The target is Traf5 from a percomorph fish, possibly just one domain of the protein: SAAEALREHLGTLEEKMKRHSGLLDIHATQLRTHSEHLQELEATSNDGKLIWKIEDFRNKRESEVKGHPPCLSSVPFHTGPCGYKMASKVYLNGDGEGRGTHLSLYVVLMVGDFDALLPWPFRQTVALSVLDQSGAGNHQSLSFKPDLTSKSFQRPTDEKAGNVAVGFSCFIPLIKLEEPQNATYVKEDTMFVKVKVDMVGLEQLLE

The starting binder is a nanobody, numbered sequentially rather than by an antibody scheme: DVQLQASGGGSVQAGGSLRLSCVASQNLLIFNSLGWYRQVPGSQRERVALITNDLTYYAGSVEGRFTISRDNAKNSIYLQMNNLKPEDSAVYYCRASGPTAYWGQGTQVTVSS

Here is the predicted structure of the unmutated complex.
């Protein structure tokens, strides 16, 4: 009958709508994944220097006070095209000794594609900075030379987490980040972290 | 390698005072952070006082009673503890770090009622 044919046609259209809805979900997920990858590529570097822009600072710090997430991680960066792969971690409400009183700032050595060709343990001096946005050039900076006996600087084996993070649990007092008349380091709810790896003594394999 | 030697602990009546000392085997200027911690058996180690970046920090329970200080010429870190209470009884540890952390062996403080 005409009514049975119409019901069958409506059933077919409903199946098409369900399939298209599923494809839209898949494409939305793919677009989100690709957008995240593009942001990582735009933010990363291959020259041993990273400038990490941290926006929405107040909300992110409030989330860390509540404990989720416990810290923020940068995109990975490299000390050269075939160099060490590294990332930075920041605790906006502090970690360990600095919990609740200081910002904590670390680097992590990550498993890199060229690790077999690089010297181990990692021995390059690392400088970490929170940048002064007032124009006065008074960046908060601390540096360290690796302790060659520390597992933090051995060739990493954990492909997800990398090595144990290393750096400064008491990098800068939180009071210096929160003072209204001294909005030097957090300006327009944004803070900049810089990591610089000293390249002295490291040979470039592409030369 | 860095070694820290803590001393100055002992027994004292409530309301009394003690001064803890910690001598480092190297120049204190190589450290980012200097502090004192305490631990009662069965509890986690608690931060008592900290010096970092020209500022001092104290646990709420000791603020106004304890003073942390340093003497760079003597490679020494001090904790002046005044108006001591029985709840201040613990093993006290000094700590120096940046980025590697070093701990003293601890010194016992016991405060009697």
């Amino acid at each position: 009958s005409a009514a049975e044919a119409l019901r069958e046609h409506l059933g077919t259209l409903e199946e098409k709508m369900k399939r298209h809805s599923g494809l839209l979900d898949i494409h939305a997920t793919q677009l989100r994944t690709h957008s995240e990858h593009l942001q990582e590529l735009e933010a990363t570097s291959n020259d041993g220097k990273l400038i990490w822009k941290i926006e929405d600072f107040r909300n992110k710090r409030e989330s860390e006070v509540k404990g989720h997430p416990p810290c923020l991680s940068s995109v990975p960066f490299h000390t050269g095209p075939c160099g060490y792969k590294m990332a930075s971690k920041v605790y906006l409400n502090g970690d360990g000794e600095g919990r609740g009183t200081h910002l904590s700032l670390y680097v992590v050595l990550m498993v890199g594609d060229f690790d077999a060709l690089l010297p181990w343990p990692f021995r390059q001096t690392v400088a970490l900075s929170v940048l002064d946005q007032s124009g006065a050039g008074n960046h908060q900076s601390l540096s360290f030379k690796p302790d060659l006996t520390s597992k933090s600087f051995q060739r990493p084996t954990d492909e997800k987490a990398g090595n144990v993070a290393v750096g400064f649990s008491c990098f800068i007092p939180l009071i210096k980040l929160e003072e209204p008349q001294n909005a030097t380091y957090v300006k327009e709810d944004t803070m900049f972290v810089k990591v610089k790896v000293d390249m002295v003594g490291l040979e470039q394999l592409l030369e | 390698d860095v070694q820290l030697q803590a001393s100055g602990g002992g027994s004292v009546q409530a309301g009394g005072s003690l001064r803890l000392s910690c001598v480092a085997s190297q120049n204190l200027l190589i450290f980012n952070s200097l502090g004192w911690y305490r631990q009662v058996p069965g509890s986690q180690r608690e931060r008592v006082a900290l010096i970092t970046n020209d500022l001092t920090y104290y646990a709420g329970s000791v603020e106004g009673r304890f003073t942390i200080s340093r003497d760079n010429a003597k490679n020494s870190i001090y904790l002046q503890m005044n108006n001591l209470k029985p709840e201040d009884s613990a093993v006290y540890y000094c700590r120096a770090s940046g980025p590697t952390a070093y701990w003293g062996q601890g010194t016992q403080v016991t405060v009697s009622s």

The site combines target strand residues H102, Q140, L142, F144 and F171 to P173, loop residues E97, T101, G167, F168 and C170, and the helix residue K176. Every structure and binding outcome here is computed, and none is measured. Each mutant is compared with the baseline, the best design so far.

In the binder's CDR1, S33 hydrogen-bonds to target E97. What does S33H do? Predicted affinity falls sharply, and no reliable pose emerges. The ring may be too bulky to replace a small hydroxyl.

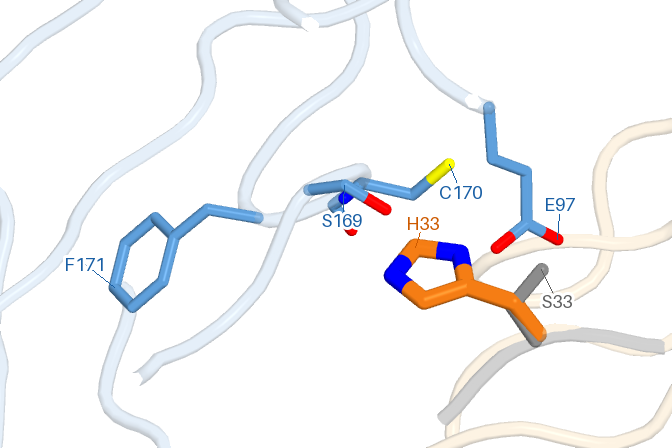
S33H overlaid on the earlier pose near target E97 and C170, with the old side chain gray, the new orange and the target blue. In every panel, a dashed line is a polar contact in that particular model; a bond that most other predictions lack is treated as absent in the text.

In CDR2, Y57 rests against target H102. How does Y57K fare? Predicted affinity rises, making this the baseline. K57 lies against target T101, and binder D54 gains a salt bridge to target K176, although binder T52 and N53 lose hydrogen bonds to the target backbone. The benefit may come from this shift of the loop.

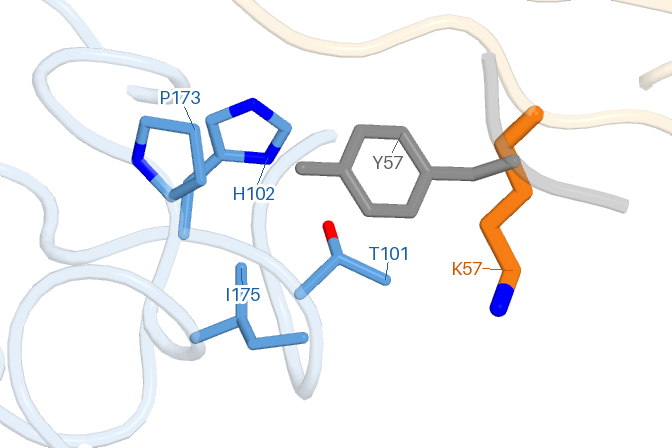
Y57K with target T101, H102 and P173.

Binder L50 touches target E97, while T52 hydrogen-bonds to target H102 and touches C170. What about L50V+T52L? Predicted affinity falls steeply, leaving the pose uncertain. Leucine cannot make threonine's hydrogen bond, but either replacement could be responsible.

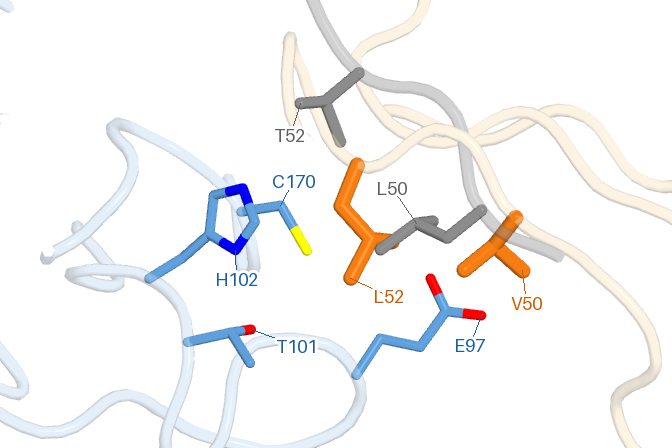
L50V+T52L with target E97, T101, H102 and C170.

Suppose T52W alone changes that contact with target H102 and C170? Again predicted affinity falls far, with no dependable pose. The large indole apparently does not fit with these neighbors.

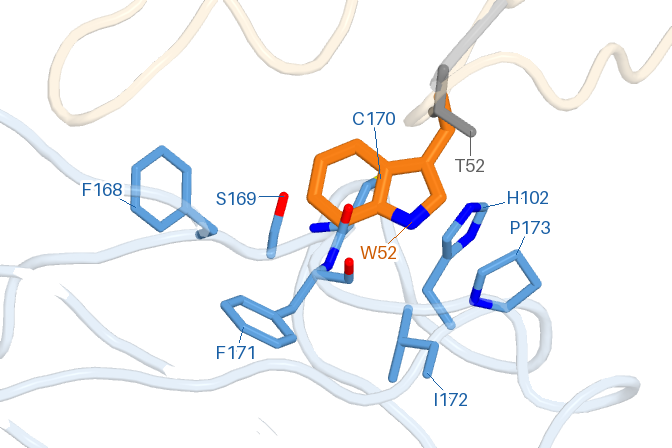
T52W overlaid on the earlier pose near target H102 and C170 to P173.

Binder L28 has no lasting target contact, and T100 in CDR3 only grazes target D147. Does L28I+T100Q matter? Predicted affinity holds about level, so the baseline stays. Both positions remain peripheral, though binder S97 picks up a hydrogen bond to target E97.

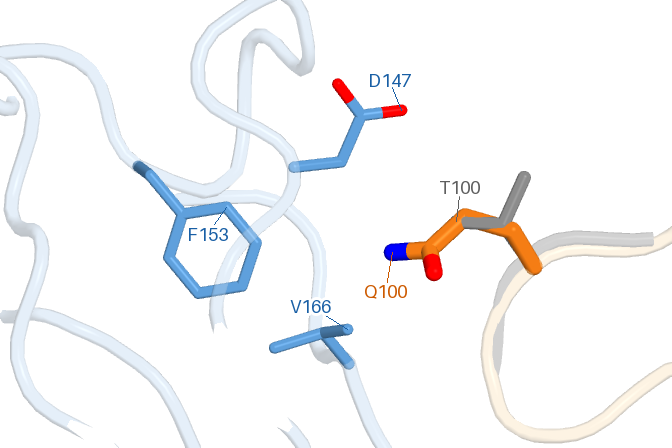
T100Q with target D147, F153 and V166.

What if S33T+T52W alters both the hydrogen bond to target E97 and the one to target H102? The result is a large fall in predicted affinity and no trustworthy pose. Threonine at 33 is evidently not enough to accommodate the tryptophan.

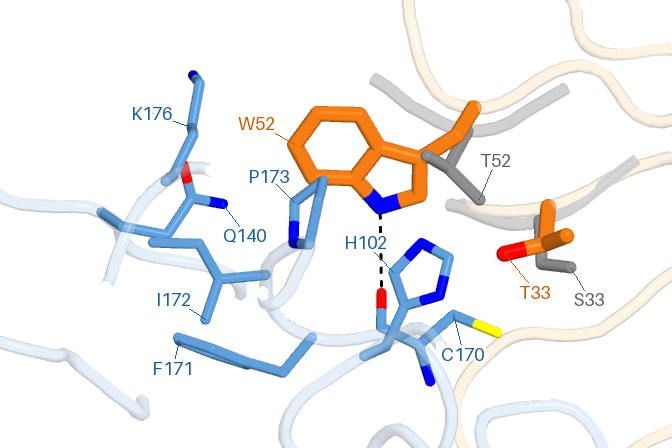
S33T+T52W with target H102, Q140, C170 to P173 and K176.

Binder N32 touches target L142 and F168 and hydrogen-bonds to the C170 backbone, while binder G98 brushes target F168. With T52 still beside target H102, how does N32V+T52W+G98S do? Predicted affinity falls heavily, and the pose is unresolved. This resembles T52W alone and says little about the other two replacements.

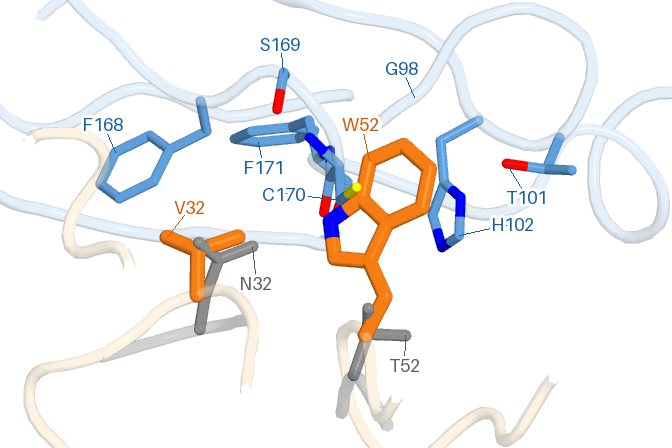
N32V and T52W overlaid on the earlier pose near target H102, F168 and C170.

Binder K57 lies against target T101, with S33 and T52 still bonded to target E97 and H102. What comes of S33T+T52W+K57F? Predicted affinity rises, and this becomes the baseline. W52 spreads across target H102, Q140, C170 to P173 and K176, hydrogen-bonding to the C170 and F171 backbone. T33 touches target C170 and F57 meets target H102 and P173, while binder D54 loses its salt bridge.

Only K57F separates this mutant from S33T+T52W, so it makes the difference in this setting. The two aromatic side chains probably support each other over the same patch.

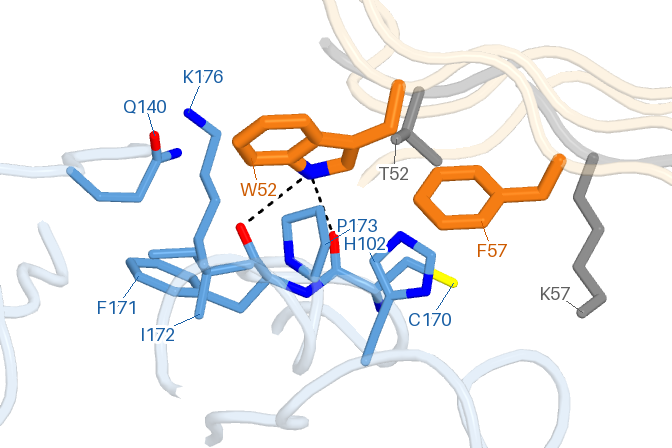
T52W and K57F with target H102, Q140, C170 to P173 and K176.

Binder L29 makes no steady contact, N32 still meets target L142, F168 and the C170 backbone, and P99 touches target F144 and F168. Where does L29S+N32V+P99A lead? It leads to a rise in predicted affinity and a new baseline. S29 stays clear, V32 and A99 keep the nonpolar contacts, and binder L55 gains target P173. Valine may suit this greasy patch despite the lost backbone bond, but no replacement is isolated.

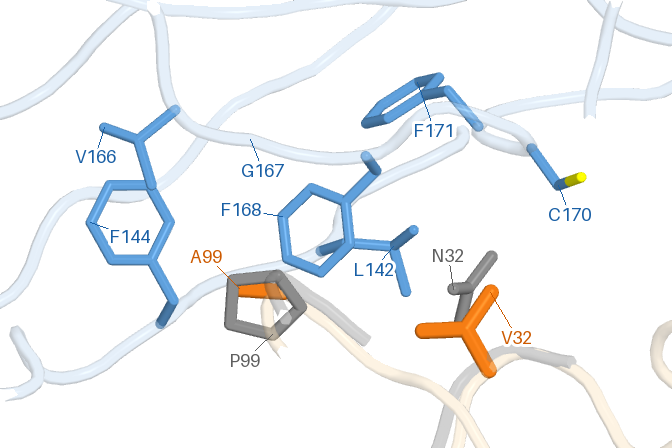
N32V and P99A with target L142, F144 and F168.

Now V32 sits on target L142 and F168, L50 skims target H102 and C170, and L55 touches target P173. What happens with V32T+L50G+L55F? Predicted affinity falls sharply, and no convincing pose is found. Added polarity at 32, a gap at 50 or crowding at 55 could each contribute.

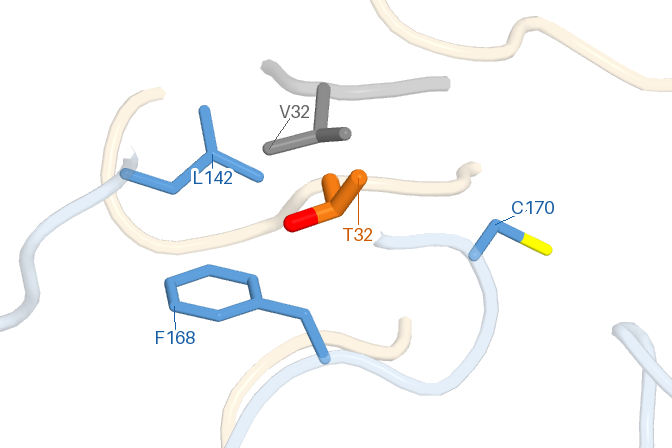
V32T with target L142, F168 and C170.

In CDR3, G98 lightly touches target G167 and F168, and A101 has no regular partner. What is the effect of G98S+A101G? Predicted affinity rises, and both replacements join the baseline. The contacts are essentially unchanged and do not explain the gain.

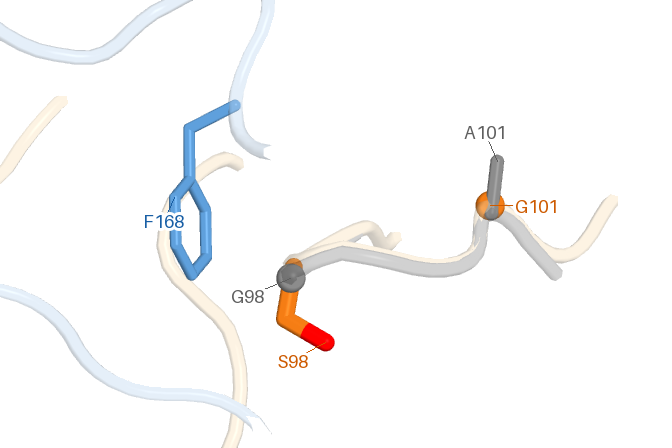
G98S+A101G with target F168.

Binder I30 has no stable contact, T33 hydrogen-bonds to target E97 and touches C170, and A99 meets target F144 and F168. How about I30N+T33S+A99V? Predicted affinity falls a long way. N30 stays clear and V99 keeps the same partners, but S33 only grazes target C170, and both it and binder Y37 lose target E97. Threonine's methyl may help position its hydroxyl here, though the other replacements could matter too.

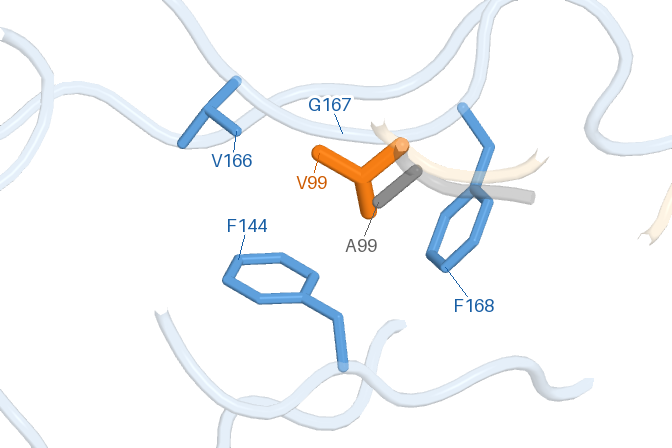
A99V with target F144 and V166 to F168.

L50 makes only glancing contact with target E97, H102 and C170. What does L50K bring? It brings a fall in predicted affinity. K50 hydrogen-bonds to target T101 and the E97 backbone, while binder framework residue R47 loses those very bonds. Lysine seems to displace a neighbor that already does the job.

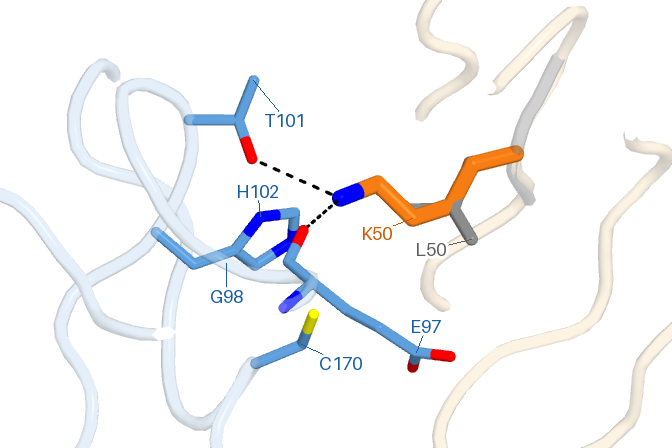
L50K with target E97, T101 and H102.

F57 covers target T101, H102 and P173, R95 in CDR3 forms a salt bridge with target E97, and A99 touches target F144 and F168. How does F57Y+R95S+A99T compare? Predicted affinity falls. T99 adds target V166 and G167, but Y57 keeps only target H102, and S95 loses contact. The missing charge pair is a plausible cause, though not an isolated one.

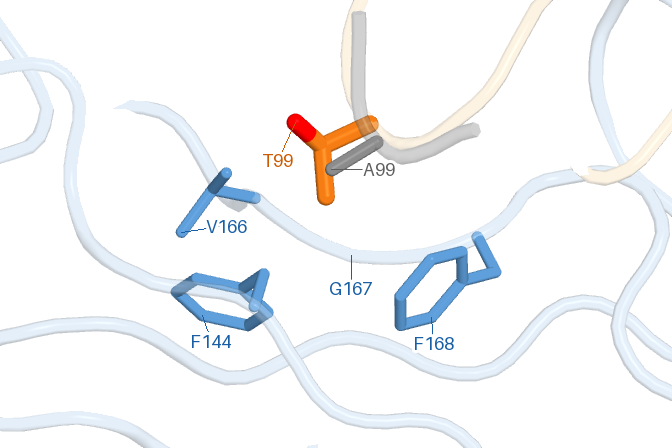
A99T with target F144 and V166 to F168.

Binder T33 engages target E97 and C170, L55 rests on target P173, and binder S97 just reaches target E97. What follows from T33N+L55H+S97N? A steep fall in predicted affinity follows, with no credible pose. Two larger amides may crowd the target glutamate, or histidine may suit the proline poorly.

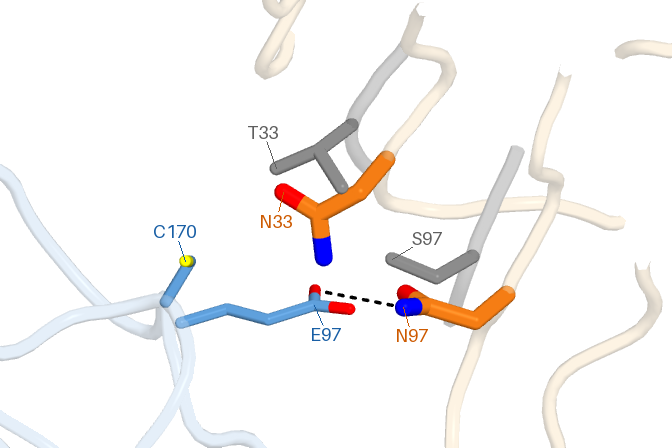
T33N and S97N with target E97 and C170.

What if F57I alone changes the residue spanning target T101, H102 and P173? Predicted affinity falls. I57 retains only target T101, suggesting that nonpolar character cannot substitute for the ring's reach.

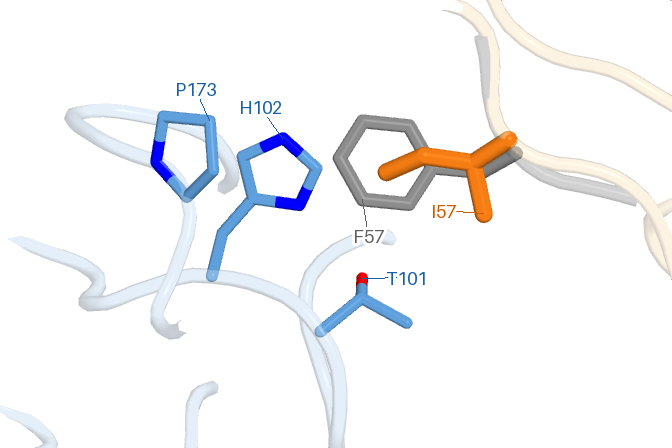
F57I with target T101, H102 and P173.

W52 touches target H102, Q140, C170 to P173 and K176, and hydrogen-bonds to the C170 backbone. What about W52Y? Here predicted affinity falls. Y52 hydrogen-bonds to target Q140 and the F171 backbone but loses target C170, I172 and K176. Broad coverage seems to be worth more than the new polar contacts.

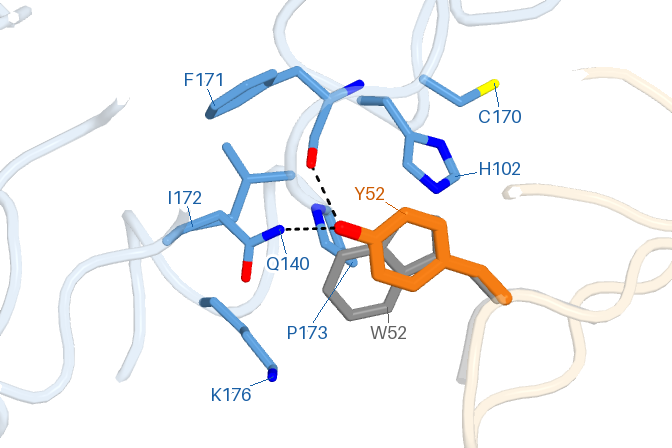
W52Y with target H102, Q140, C170 to P173 and K176.

The best design overall carries L29S+N32V+S33T+T52W+Y57F+G98S+P99A+A101G. Its modelled interface is confident, and its predicted affinity is far above that of the start: DVQLQASGGGSVQAGGSLRLSCVASQNLSIFVTLGWYRQVPGSQRERVALIWNDLTFYAGSVEGRFTISRDNAKNSIYLQMNNLKPEDSAVYYCRASSATGYWGQGTQVTVSS

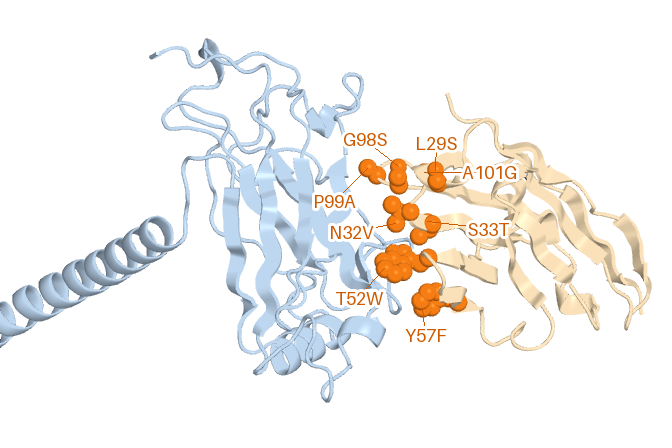
The final complex, with the target pale blue, the binder pale orange and side chains that differ from the start as orange spheres.

For this target, the predictions favor tryptophan at binder position 52 together with phenylalanine at 57, covering target H102 and the stretch from C170 to P173, with L55 alongside. Around target E97, they favor the small hydroxyl of binder T33 and the positive charges of R47 and R95. Compact nonpolar side chains, binder V32 and A99, suit target L142, F144 and F168, although these replacements and the S98 and G101 pair are tested only in groups.

The predictions argue against W52 while lysine occupies 57, against tyrosine at 52 or isoleucine at 57 once the aromatic pair is in place, against histidine at 33, and against a lysine at 50 that competes with binder R47.